User: My target is an ANTAR domain-containing protein from Streptomyces, and my starting design is a 93-residue minibinder.

Target: MHQSATAYGGQRLLTAAVSAGDAALVAEVLQLRAENDQLSKALSSRAVIDQARGMIMALAPCSSERAWGLLVDVSQHCNVKLRDVAAALVATARGEPLAEQMQRELRHALKRLNSR

Starting design: RRRERREYFALSLAELLLVALEPDDGEELNDNEVENAARIIREVARTLPPRLVRRFARGVLRRLDARRRKAGGTTPAVDAIDREARRALAAAQ

Predicted complex (target, then binder):
Amino acid sequence: MHQSATAYGGQRLLTAAVSAGDAALVAEVLQLRAENDQLSKALSSRAVIDQARGMIMALAPCSSERAWGLLVDVSQHCNVKLRDVAAALVATARGEPLAEQMQRELRHALKRLNSR
Amino acid sequence: RRRERREYFALSLAELLLVALEPDDGEELNDNEVENAARIIREVARTLPPRLVRRFARGVLRRLDARRRKAGGTTPAVDAIDREARRALAAAQ
């Protein structure tokens, strides 16, 4: 919440006849919105990865570092971004099945971790 | 809320344990896996409503039955997890 959500008429905002000051304000609003979206996406990705890490820490069990390694391992073997692995794991709570390849790679990674 | 978050976490653990128990080209279950499965079954039984516990426990038992069929018999590891799942099922009515 870095910015007020008021106003604004602004969207039109970008029409001819706008003074240089008005154009600069509109540009700043658009930049701040883009920055806010980027931060929101980054926080969301961190949150889902942290949740998946916690799930693995409880499942194995294992340290946070080993849980991270497991997620990276699955990501690399499936050729899927880490955030998407994490999101898929978290989505199982909502009844969404894991893709078959991800299930196999998760099982293999858990086996390696539990072999010590 | 806190209660919903705990239930979602337990649901994820339950689903991931079911994935871990799938009888594919995997090897036999070792002692650590039995201990982990038993621990998770007990945690799910303590955390989720009875209806969900019963559904989960039956899911565990189905996978253990499939492992017995694929192996042509049972193992102490499969039997130990079976006992935990049946205990959870009975406690959930």
């Amino acid at each position: 919440m870095h910015q007020s959500a008021t106003a604004y008429g602004g969207q039109r905002l970008l029409t001819a006849a706008v003074s240089a000051g008005d154009a600069a304000l509109v540009a700043e609003v658009l930049q701040l919105r883009a920055e806010n979206d980027q931060l929101s996406k980054a926080l969301s990705s961190r949150a889902v990865i942290d949740q998946a890490r916690g799930m693995i820490m409880a499942l194995a069990p294992c340290s946070s570092e080993r849980a991270w390694g497991l997620l990276v391992d699955v990501s690399q073997h499936c050729n899927v971004k880490l955030r998407d692995v994490a999101a898929a794991l978290v989505a199982t709570a909502r009844g969404e099945p894991l893709a078959e390849q991800m299930q196999r790679e998760l099982r293999h990674a858990l086996k390696r971790l539990n072999s010590r | 809320r806190r209660r919903e978050r705990r239930e979602y976490f337990a649901l994820s653990l339950a689903e991931l344990l079911l994935v871990a128990l799938e009888p594919d080209d995997g090897e036999e279950l070792n002692d650590n896996e039995v201990e982990n499965a038993a621990r998770i079954i007990r945690e799910v039984a303590r955390t989720l409503p009875p209806r969900l516990v019963r559904r989960f426990a039956r899911g565990v038992l189905r996978r253990l039955d499939a492992r017995r069929r694929k192996a042509g018999g049972t193992t102490p590891a499969v039997d130990a997890i079976d006992r935990e799942a049946r205990r959870a099922l009975a406690a959930a009515q």

How does the binder sit?

Advisor: Its first helix lays F9, L13 and L16 over a hydrophobic patch around target M55, A58 and L59. The following acidic loop meets target R107 and K111, and the second helix reaches target N114 and the backbone around L59. All structures and binding changes here come from a computational model and are not measurements.

User: I'm planning to introduce L29->R. What happens to binding?

Advisor: Predicted binding falls sharply. L29, in the binder's loop, only grazes target K111, and with arginine the model finds no reliable placement for the binder. A positive charge beside that lysine may be the trouble.

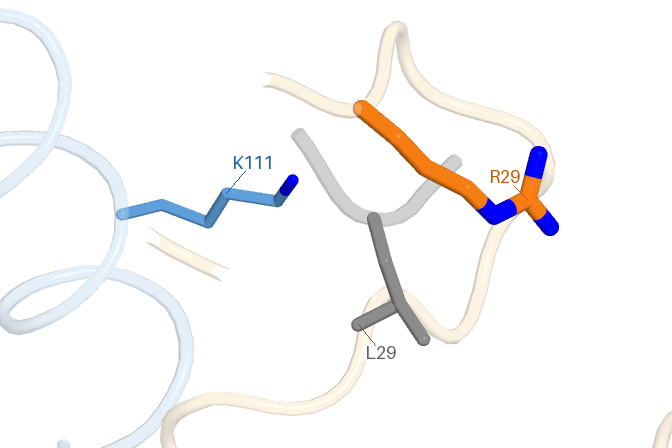
L29->R overlaid on the earlier pose near target K111, with the old side chain gray, the new one orange and target residues blue. In every panel, a dashed line is a polar contact in that particular model; the discussion ignores those that don't recur across predictions.

User: Can I order R39->L without worrying about losing binding?

Advisor: No, binding is expected to drop steeply. From the second helix, R39 hydrogen bonds to the backbone of target A58 and L59. Leucine's side chain cannot do that, which may be why the binder's position becomes uncertain.

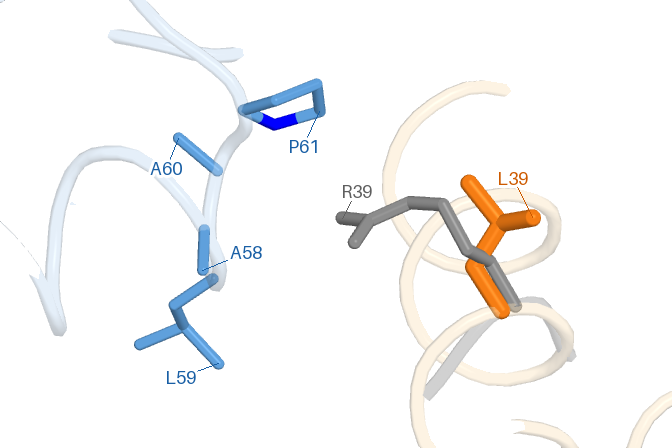
R39->L overlaid on the earlier pose, with target A58, L59, A60 and P61.

User: Does Y8->R strengthen the binder's hold?

Advisor: Yes, the modelled hold is stronger, and this candidate becomes the best design so far. Y8, on the first helix, rests against target A93, while arginine hardly reaches it. That reduced contact doesn't explain the gain.

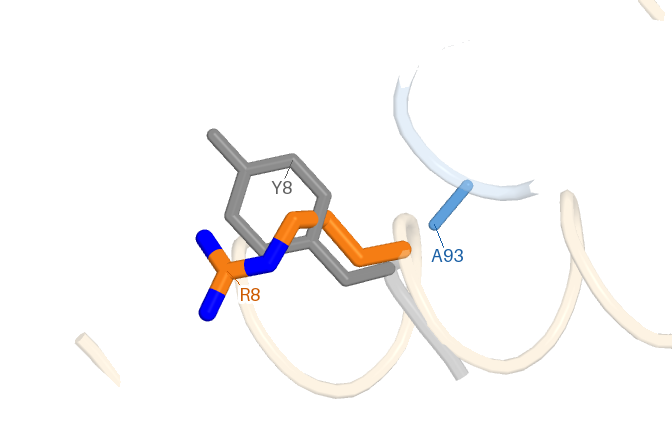
Y8->R beside target A93.

User: With R8 kept, does D24->P improve affinity?

Advisor: No, predicted affinity is about level, so D24 stays. This loop aspartate forms a salt bridge with target R107, which proline only brushes. The bridge appears dispensable here, or proline's rigidity may offset its loss.

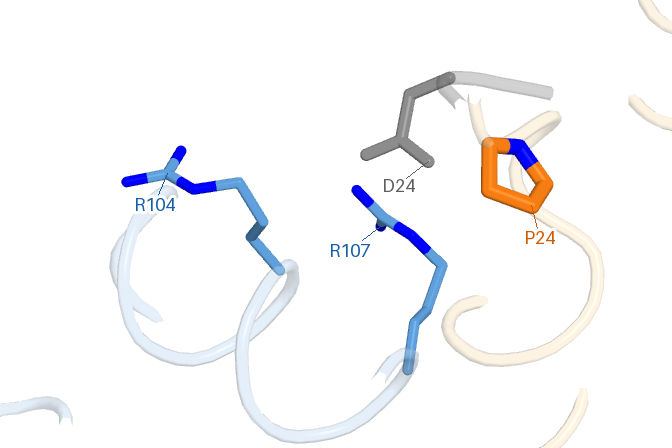
D24->P with target R104 and R107.

User: What happens if I introduce D25->Y?

Advisor: Computed binding decreases greatly. D25 makes only glancing contact with target H108, yet the tyrosine candidate has no dependable docked arrangement. The binder's loop may need a small or acidic residue here.

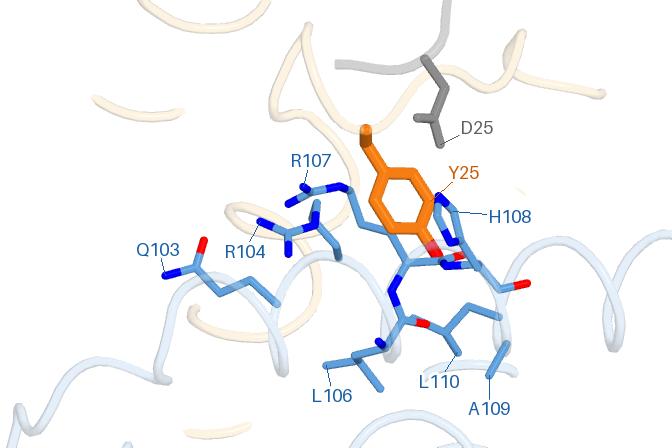
D25->Y overlaid on the earlier pose, with target residues including R104, R107 and H108.

User: Is V19->F safe to order?

Advisor: No, expect a large loss of binding. V19, on the first helix, sits against target Q103 while its backbone hydrogen bonds to target R107. Phenylalanine leaves the complex poorly defined, perhaps because its ring is too bulky for that close approach.

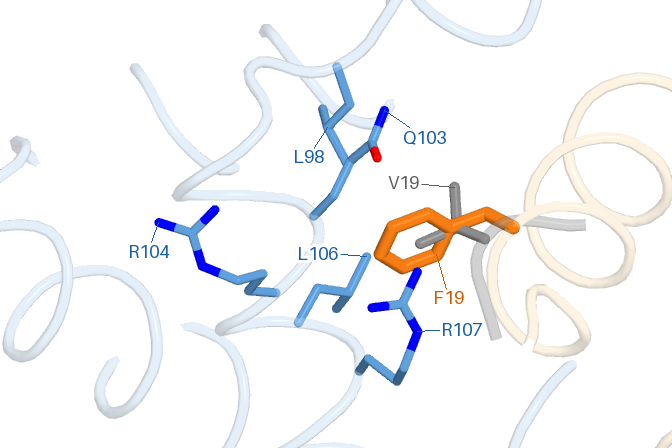
V19->F among target L98, Q103, R104, L106 and R107.

User: Does L13->F tighten the grip?

Advisor: No, the predicted grip is far weaker. Binder L13 lies against target A58 and L59, and the edited binder cannot be placed with confidence. Both side chains are hydrophobic, so size and shape probably matter.

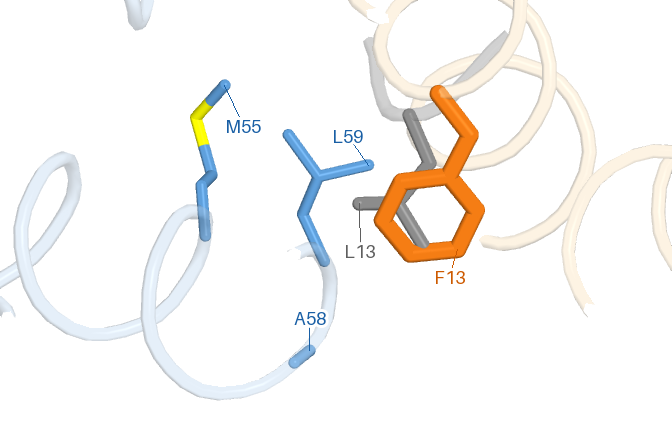
L13->F with target M55, A58 and L59.

User: Can you tell me whether R39->N improves affinity?

Advisor: No, modelled affinity drops. Asparagine is polar but seems too short to replace arginine's bonds to the target backbone, and it keeps no stable contact. Binder N36 also loses its hydrogen bond to the backbone of target A60, and binder R67 comes near the similarly charged target K111.

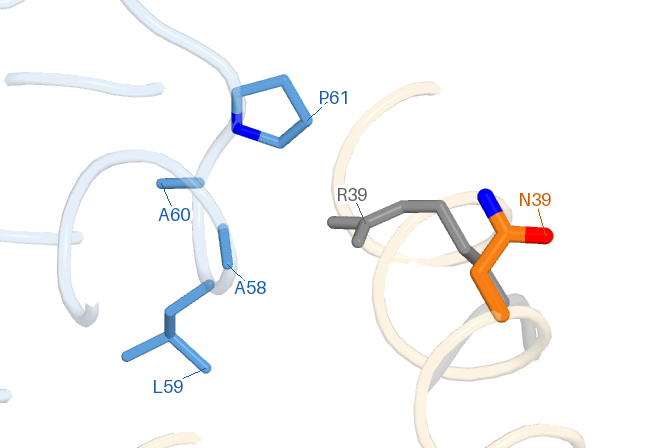
R39->N with target A58, L59, A60 and P61.

User: I'm considering F9->I. How does binding respond?

Advisor: It decreases in the prediction. The binder's F9 ring covers target G54, M55 and A58, whereas isoleucine makes no lasting contact. The shorter, branched side chain probably cannot span that surface.

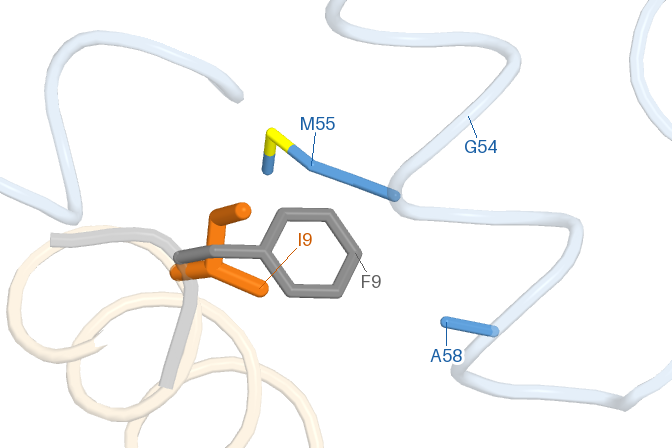
F9->I with target G54, M55 and A58.

User: Can I order I40->V without losing binding?

Advisor: Yes, binding is predicted to improve, and V40 joins R8 in the best design so far. Both side chains touch target L59 from the second helix, while binder N36 loses its bond to the backbone of target A60. These contacts offer no clear reason for the improvement.

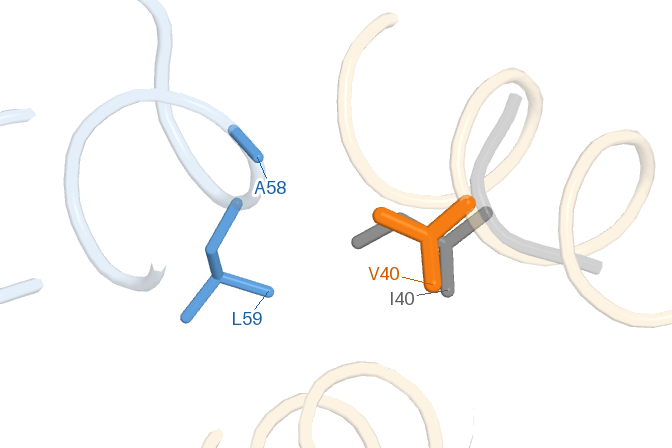
I40->V with target A58 and L59.

User: Does R39->V strengthen the hold?

Advisor: No, computed binding is much weaker, with no trustworthy pose. Binder R39 now leans on target P61 as well as bonding to the backbone of target A58 and L59. Valine has neither its reach nor its hydrogen bond donors, and the substitutions here together suggest a need for both.

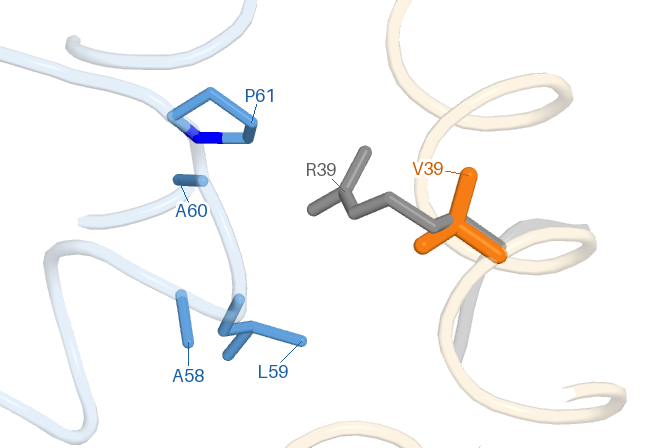
R39->V with target A58, L59, A60 and P61.

User: Would R8->H improve affinity?

Advisor: No, predicted affinity falls, so R8 stays. Histidine, like arginine, only skims target A93. Binder L17 gains contact with target L59, but binder S12 loses a hydrogen bond to target T92, so the cost may be indirect.

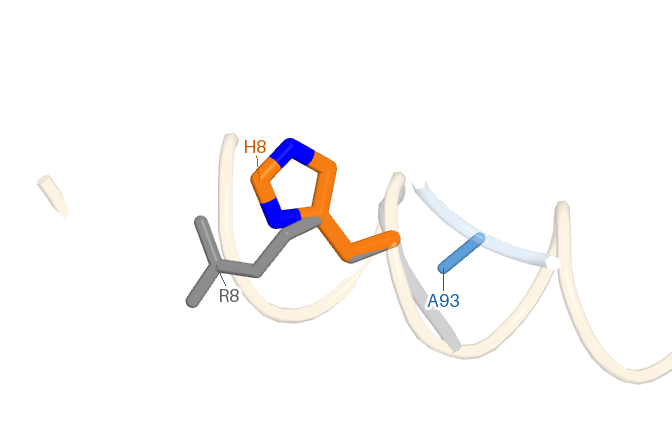
R8->H beside target A93.

User: Suppose I introduce N32->R. What happens?

Advisor: Modelled binding increases, and R32 is carried forward. On the second helix, asparagine hydrogen bonds to the backbone of target N114. Arginine instead lies against that residue, and binder L17 picks up target L59. The added packing may outweigh bringing a positive charge near target R66.

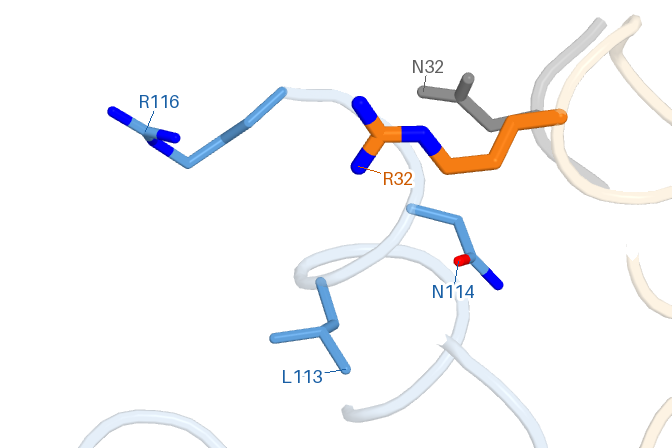
N32->R with target L113, N114 and R116.

User: Can I order E15->Y and keep binding?

Advisor: Yes, binding is expected to improve, making this the best design so far. E15, on the first helix, contacts only target T92. Tyrosine keeps that contact, extends over target P97 and L98, and hydrogen bonds to the target's L98 backbone and Q103. Binder S12 and L16 also settle against target T92 and L89 respectively, though binder L17 leaves target L59. A ring with a polar tip seems well suited to this partly hydrophobic, partly polar site.

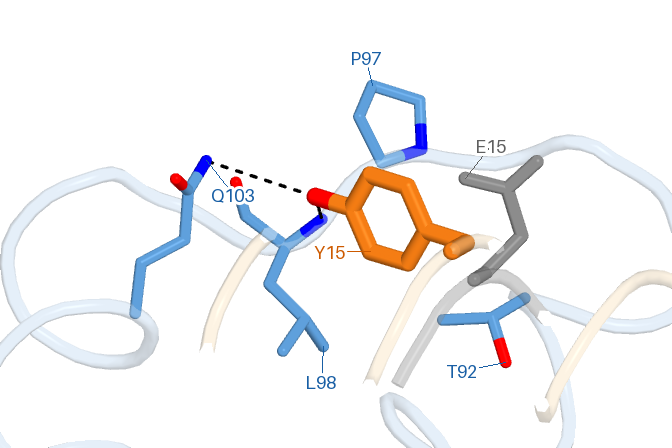
E15->Y with target T92, P97, L98 and Q103.

User: Does E22->P make the binder hold on more firmly?

Advisor: No, the predicted hold is far weaker. Proline still meets target R107 from the loop, as glutamate does, but binder D24 loses its salt bridge to that arginine and binder V40 parts from target L59. Removing the charge or stiffening the loop may shift the binder.

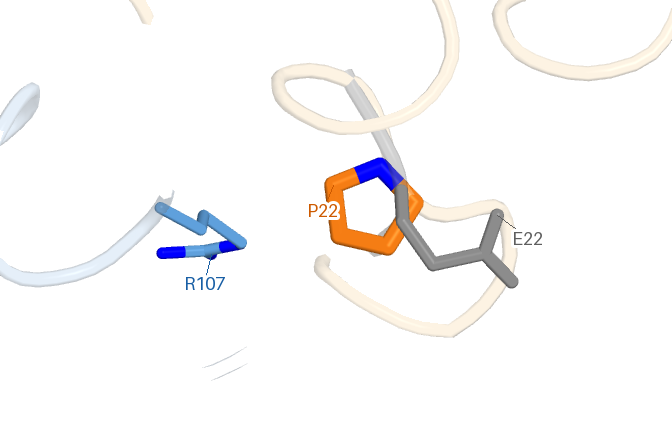
E22->P beside target R107.

User: Is affinity any higher with E22->W?

Advisor: No, computed affinity is much lower. Tryptophan also keeps contact with target R107, and binder N36 regains its bond to the backbone of target A60. However, binder S12 and V40 lose their packing against target T92 and L59. With such different replacements both faring badly, glutamate's negative charge is plausibly what counts.

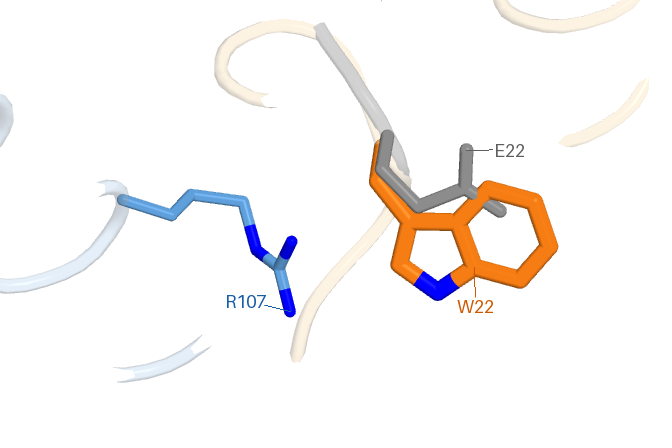
E22->W beside target R107.

User: What happens to binding with V40->I?

Advisor: Predicted binding stays about the same, so V40 remains. Either residue contacts target L59. Valine's earlier advantage doesn't show with Y15 and R32 in the binder, suggesting that it depends on the surrounding sequence.

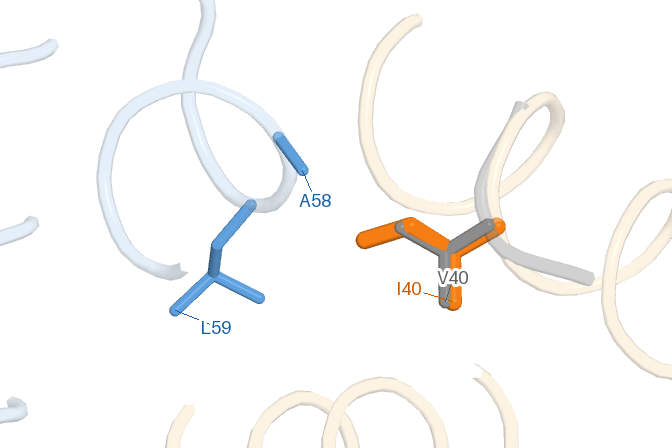
V40->I with target A58 and L59.

User: Which design comes out best overall?

Advisor: The one carrying Y8->R/E15->Y/N32->R/I40->V. Its predicted binding is far better than the starting design's, and its interface is modelled with confidence.

Final design: RRRERRERFALSLAYLLLVALEPDDGEELNDREVENAARVIREVARTLPPRLVRRFARGVLRRLDARRRKAGGTTPAVDAIDREARRALAAAQ

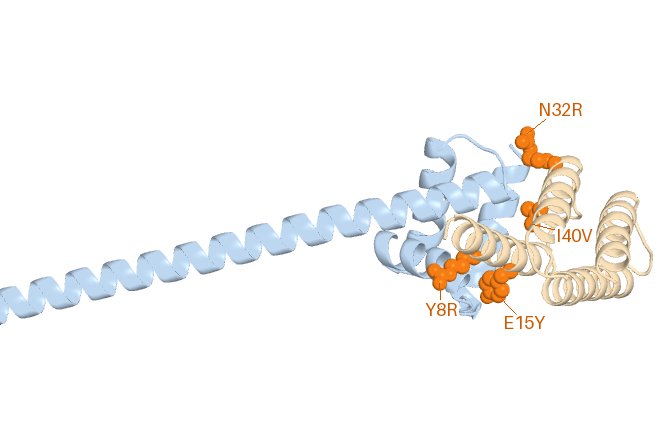
The whole final complex, with the target pale blue, the binder pale orange and the side chains from Y8->R/E15->Y/N32->R/I40->V as orange spheres.

User: What does this target want from a binder?

Advisor: The predictions favor hydrophobic cover for target M55, A58 and L59, supplied by a ring at binder position 9, leucines at 13 and 16, and valine or isoleucine at 40. They also favor tyrosine at 15 to reach target P97, L98 and Q103, and a compact valine at 19.

In the binder's second helix, they favor arginine at 39 for bonding to the target backbone and at 32 against target N114. Arginine also leads at binder position 8, for unclear reasons. Target R107 and K111 are met by acidic binder residues, including E22, D24 and E33, although D24 tolerates proline.

The binder edits to avoid, by these predictions, are bulky rings at 13, 19 or 25, shorter side chains at 9 or 39, arginine at 29, and replacing E22 with proline or tryptophan.